The target is a DUF3892 domain-containing protein from Chloroflexota.

Target sequence: MARAKFDIVIETVRYAADGRIEMARVFERRGAAFSDHVLLSREKLLEKIKSGKKCVTGQRTEFLAGTFKTDKPVQLIGDFISTSPGANKDLLENTPIF

Starting binder: SIYELIEKLIEIKKLIENKPLTYDTYEKIQEKIAEINEELQKLADEYKKEYGGSEEFKKKIDEIKRFRKVKDKLKYYIDWKLLQ

The two are predicted to dock like this:
Amino acid sequence: MARAKFDIVIETVRYAADGRIEMARVFERRGAAFSDHVLLSREKLLEKIKSGKKCVTGQRTEFLAGTFKTDKPVQLIGDFISTSPGANKDLLENTPIF
Amino acid sequence: SIYELIEKLIEIKKLIENKPLTYDTYEKIQEKIAEINEELQKLADEYKKEYGGSEEFKKKIDEIKRFRKVKDKLKYYIDWKLLQ
Repeated sequence: MARAKFDIVIETVRYAADGRIEMARVFERRGAAFSDHVLLSREKLLEKIKSGKKCVTGQRTEFLAGTFKTDKPVQLIGDFISTSPGANKDLLENTPIF
Repeated sequence: SIYELIEKLIEIKKLIENKPLTYDTYEKIQEKIAEINEELQKLADEYKKEYGGSEEFKKKIDEIKRFRKVKDKLKYYIDWKLLQ
């Protein structure tokens, strides 16, 4: 059975002083619906990506709705979490910083 | 009832308002909120079954919408506490 297009939407991101992602505010699919927003540490975000969850950047289009305008897939490239192919650093392009 | 769910939100706020919030506690709180969301969905389903098609249903749905706004404000407060 084909899976849904995405499992996690990253809406905003916080970077640490060294440039690594410190935290991300996300919505995660739980069954047929998405969760409320939640902050994930870098470590928790990595765990979810490594577990095979499809992660994208985007924004919720309506308050309390499970509808999103998605932007770019998020991949683990080496040790980096990035929307950019060939990444040599953490980078979520076009994602607002909080 | 909606009152029982409101009491659960108040308990969560009291749990965290006077102390630093660890990530472990933050995660446990998110699971408690997920349980509240499940209960809220059951309540919404019951309202539709019992009151669907009536003017009373509109009042019941407005009640749920107000709860969701209060929950959302609490969620941002919890985020703020974690980031302190």

All structures and binding outcomes described here came from computation, and none was measured.

## Mutant 1: K to Y at position 75

In the starting design, the first incumbent, K75 on the binder's third helix lay against target D36 and H37 and hydrogen-bonded to the H37 backbone. Bearing tyrosine there, the binder was predicted to bind far less strongly. No reliable pose emerged. A rigid ring probably fitted poorly where a flexible lysine could bend away.

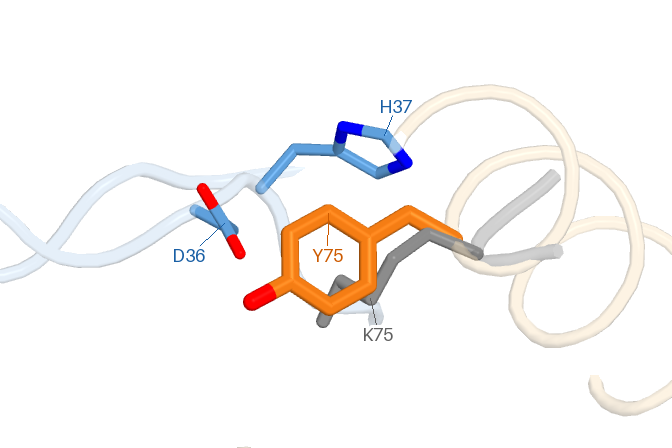
K to Y at position 75, laid onto the earlier pose near target D36 and H37, with the old side chain gray, the new one orange and target residues blue. Each close-up shows one of several predicted models, with close polar atoms joined by dashes; some don't hold up in repeat predictions, and the text doesn't count them.

## Mutant 2: L to S at position 83

L83, near the end of the third helix, packed against target R14, L39 and F98. Under the serine substitution, the modelled interface became weaker. The binder could not be placed with confidence, and a small polar group was presumably a poor cover for this largely greasy patch.

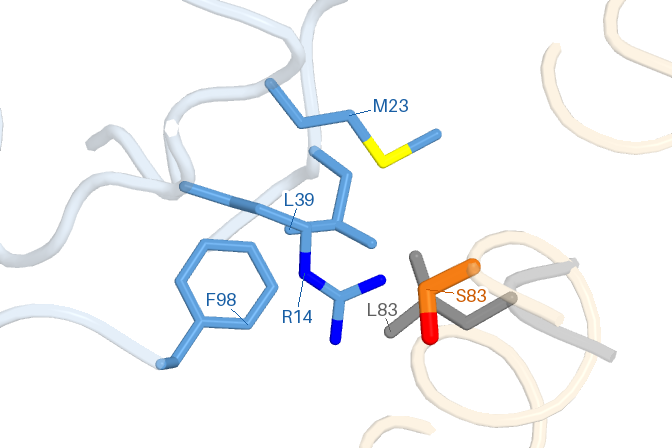
L to S at position 83, with target R14, M23, L39 and F98.

## Mutant 3: Y to N at position 26

Y26, on the binder's second helix, rested on target V38 and L39 and hydrogen-bonded to the L39 backbone. Carrying asparagine, the predicted complex appeared far less stable than the incumbent, and its pose was uncertain. Asparagine can make hydrogen bonds, but it likely lacked the reach and broad surface to replace the ring.

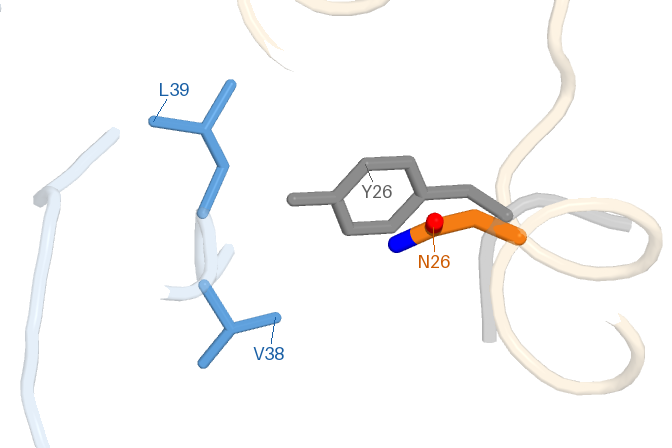
Y to N at position 26, laid onto the earlier pose beside target V38 and L39.

## Mutant 4: L to A at position 83

This substitution again replaced the leucine that touched target R14, L39 and F98. With alanine, the binder was expected to bind less strongly, and no dependable pose was found. Since alanine is nonpolar, the loss shared with serine pointed to missing bulk more than to unwanted polarity.

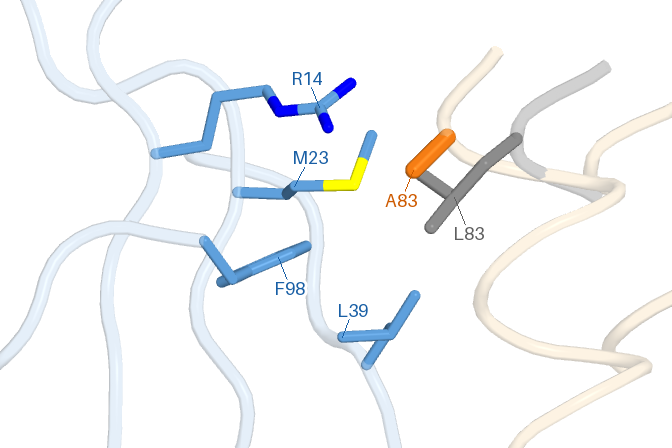
L to A at position 83, with target R14, M23, L39 and F98.

## Mutant 5: K to S at position 75

Serine replaced the lysine that ran along target D36 and H37 and bonded to the H37 backbone. Under this substitution, the computed interface became stronger, and the mutant became the incumbent.

S75 hydrogen-bonded to target D36 and packed on H37, and the pose shifted. Binder E27 traded its salt bridge with target K44 for one with R30, while binder I33 met target D36 and binder A34 met target R30. Binder Y23 lost its bond to the L39 backbone, and Y26 its packing on L39. I suspect the smaller side chain let the helices settle toward the target loop spanning R30 to D36.

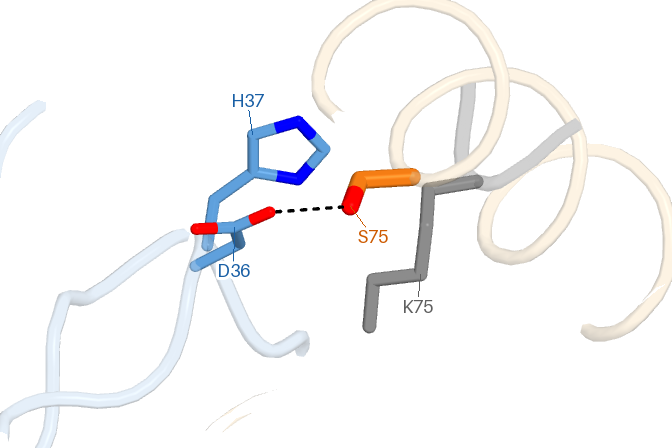
K to S at position 75, with target D36 and H37.

## Mutant 6: E to D at position 31

In the new pose, E31 on the binder's second helix packed against target R30 and formed a salt bridge with it. Carrying aspartate, the modelled complex appeared more stable than the incumbent, so this substitution was kept too.

D31 preserved the salt bridge, and binder E27 added a backbone hydrogen bond with R30. Binder S75 lost its packing on target H37, and D79 its hydrogen bond to that histidine. The shorter acid may have held the arginine in a better position, at less cost in flexibility.

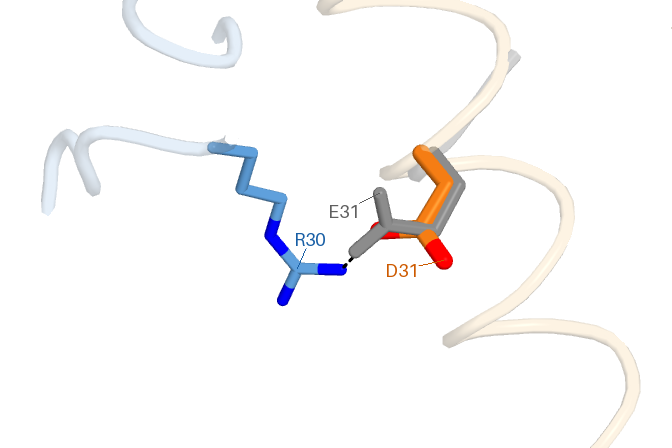
E to D at position 31, with target R30.

## Mutant 7: S to Y at position 75

Binder S75 now packed against target D36 and hydrogen-bonded to it. Bearing tyrosine, the binder was predicted to bind far less strongly, with no trustworthy pose. Tyrosine had now fared badly in two backgrounds, which suggested too little room for a ring.

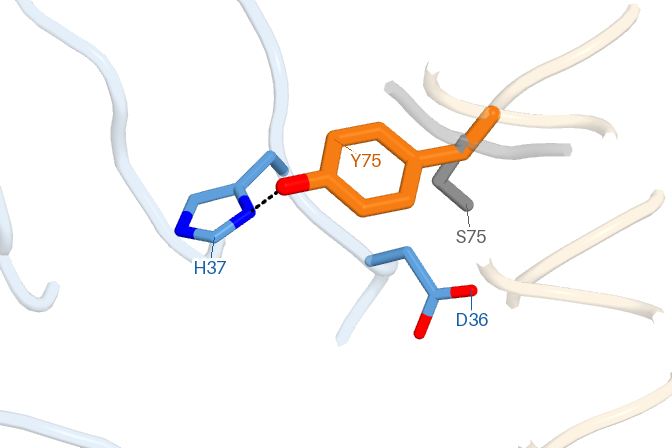
S to Y at position 75, with target D36 and H37.

## Mutant 8: N to Q at position 37

N37, on the binder's second helix, hydrogen-bonded to target D36 and to the backbone of F34. Under the glutamine substitution, the computed interface became much weaker.

Q37 kept the F34 bond and packed on target D36 and A65, but no longer hydrogen-bonded to D36. Binder S75 and D79 regained contacts with target H37, whereas binder A34 left target R30 and binder E38 left target A32. The extra methylene probably nudged the helix away from the loop.

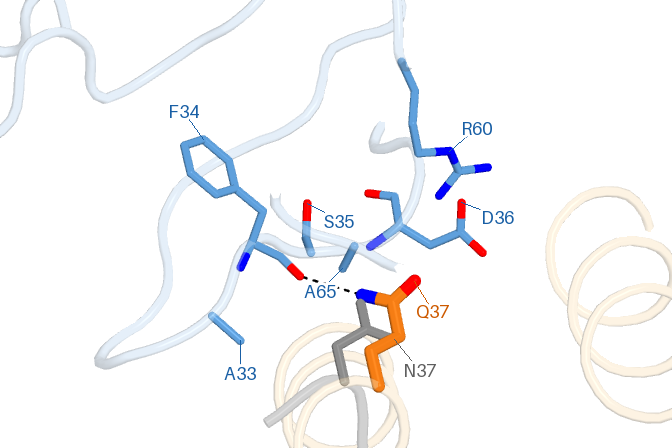
N to Q at position 37, with target A33, F34, S35, D36, R60 and A65.

## Mutant 9: Y to S at position 23

Y23, early in the binder's second helix, packed against K44 on a target helix. Carrying serine, the predicted complex appeared less stable than the incumbent. S23 made no persistent contact with the target, presumably because it was too short to reach the lysine.

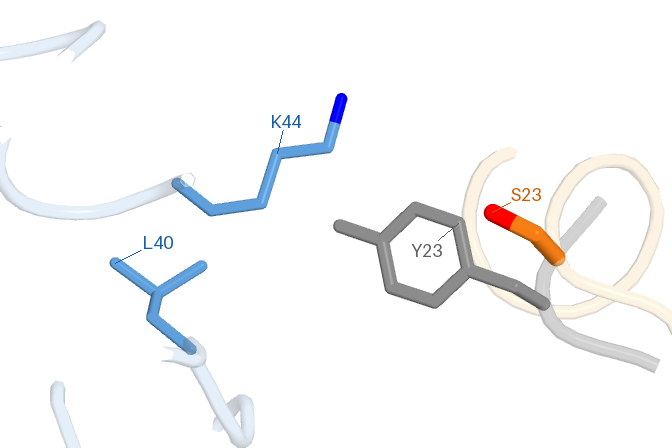
Y to S at position 23, with target L40 and K44.

## Mutant 10: D to N at position 79

D79, on the binder's third helix, formed a salt bridge with target R25 and packed on L39. Bearing asparagine, the binder was expected to bind more strongly, and this mutant took over as incumbent.

N79 stayed on L39 and exchanged the salt bridge for a hydrogen bond to the target's H37 backbone. Binder S75 lost its bond to target D36, and Y76 its packing on target R25. Unlike a carboxylate, an amide can donate a hydrogen bond and is fairly cheap to bury beside a leucine, which may have outweighed those losses.

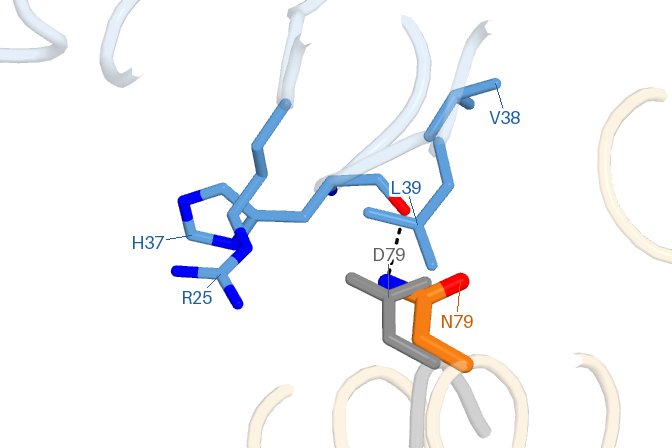
D to N at position 79, with target R25, H37, V38 and L39.

## Mutant 11: N to D at position 37

Binder N37 still bonded to target D36 and the F34 backbone. Under the aspartate substitution, the modelled interface became weaker.

D37 gave up both bonds to form a salt bridge with target R30, and the pose shifted. Binder E27 lost its hold on R30, while binder Y23 moved from target K44 to S41 and the L39 backbone. An acid was likely unwelcome beside D36, and it appeared to compete with E27 for the arginine.

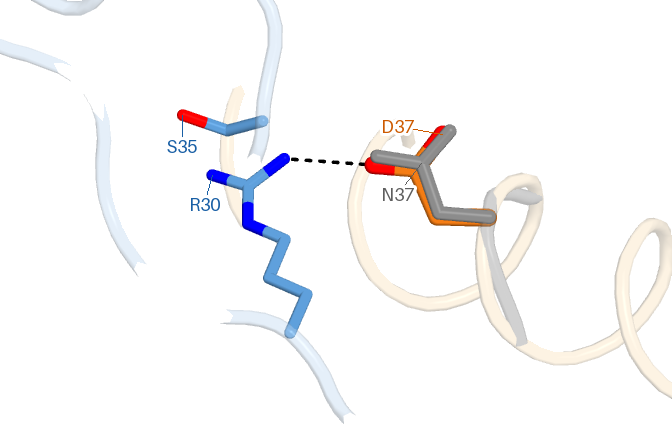
N to D at position 37, with the old binder laid onto the new pose and target R30 and S35 drawn.

## Mutant 12: L to V at position 83

In the incumbent, binder L83 sat on target M23 and L39. Carrying valine, the computed complex appeared about as stable as before, and leucine was retained.

V83 touched only M23, while binder Y76 recovered its packing on target R25. A branched hydrophobic side chain seemed to offer enough bulk, although serine and alanine had been tested in the earlier pose.

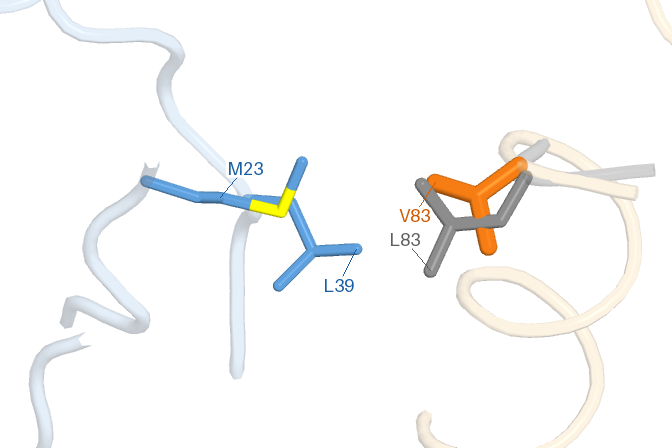
L to V at position 83, with target M23 and L39.

## Mutant 13: S to H at position 75

By this stage, binder S75 only grazed target D36 and H37. Bearing histidine, the binder was predicted to bind far less strongly.

H75 packed on both residues and bonded to the H37 backbone, and binder L82 reached target L39. However, binder R68 lost target L64, D72 lost its salt bridge to target R60, and Y76 came off H37. The ring probably propped the third helix away from the surface, so serine's value seemed to lie in its small size.

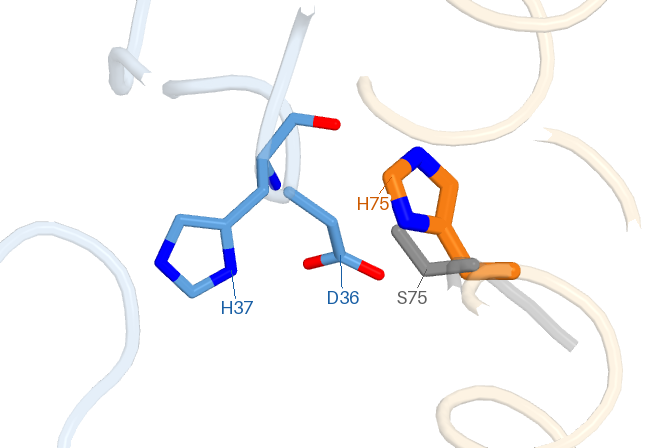
S to H at position 75, with target D36 and H37.

## Mutant 14: E to D at position 27

Binder E27 engaged target R30 through a salt bridge and a backbone hydrogen bond. Under the aspartate substitution, the modelled interface became neither appreciably stronger nor weaker, and glutamate stayed. D27 made both interactions, suggesting that length mattered little here.

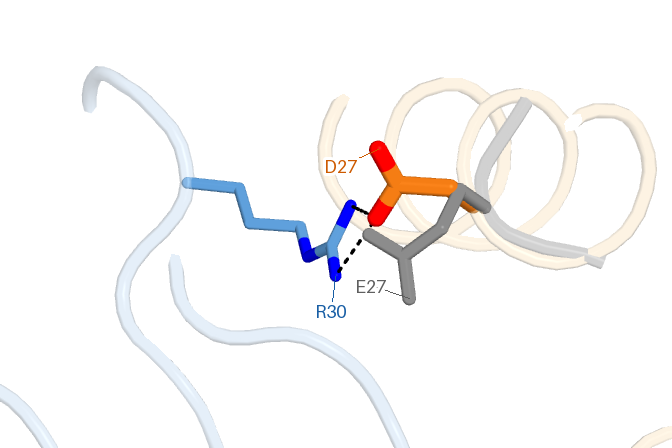
E to D at position 27, with target R30.

## Mutant 15: E to R at position 27

This substitution reversed the charge of the glutamate paired with target R30. Carrying arginine, the predicted complex appeared far less stable than the incumbent.

R27 found no lasting partner, and binder Q30 lost its packing on target R30, although binder S75 regained its bond to target D36. Losing the salt bridge and placing a positive charge near target R30 and K44 probably both contributed.

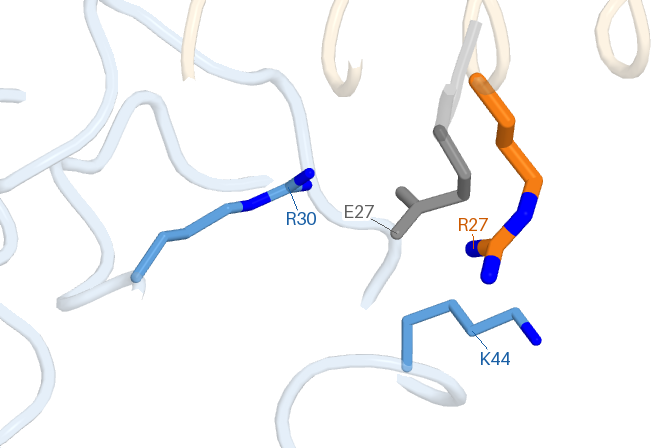
E to R at position 27, with target R30 and K44.

## Mutant 16: I to V at position 64

I64, on the binder's third helix, just brushed target L64. Bearing valine, the binder was expected to bind with essentially unchanged strength, so isoleucine remained. V64 had no steady target contact, and so marginal a touch had apparently contributed little.

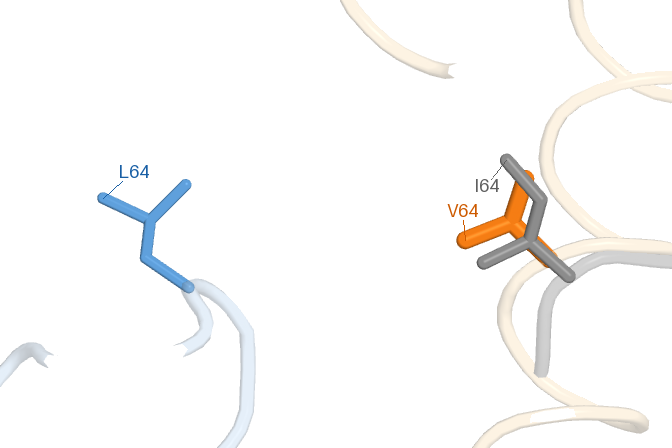
I to V at position 64, with target L64.

## What the target wanted

The best design was mutant 10, which combined K to S at position 75, E to D at position 31 and D to N at position 79. It was predicted to bind far more strongly than the starting design, with a confidently modelled interface.

Final binder: SIYELIEKLIEIKKLIENKPLTYDTYEKIQDKIAEINEELQKLADEYKKEYGGSEEFKKKIDEIKRFRKVKDKLSYYINWKLLQ

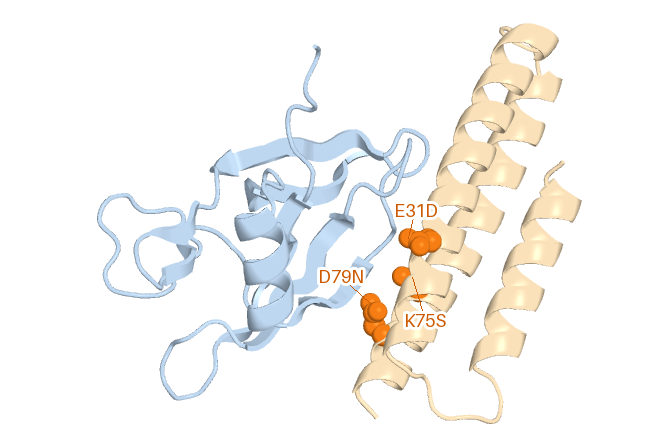
The final complex, with the target pale blue, the binder pale orange and the side chains that differ from the start as orange spheres.

On the binder's second helix, the predictions favored acids facing target R30, with either one at position 27 and aspartate at 31. They preferred asparagine at 37, bonded to target D36 and the F34 backbone, and tyrosine at 23 and 26, the former on target K44 and the latter on V38 and the L39 backbone.

On the third helix, they favored a small residue at 75, a neutral amide at 79 for the target's H37 backbone, and leucine or valine at 83 near target M23. Binder R68 on target F63 and L64, salt bridges from binder K71 to target D36 and binder D72 to target R60, and binder Y76 on target H37 also featured in the final model, but those positions were never varied.

The largest predicted penalties came from rings at binder position 75, asparagine at 26, glutamine at 37 and a positive charge at 27. An acid at 37 and very small side chains at 23 or 83 were also disfavored.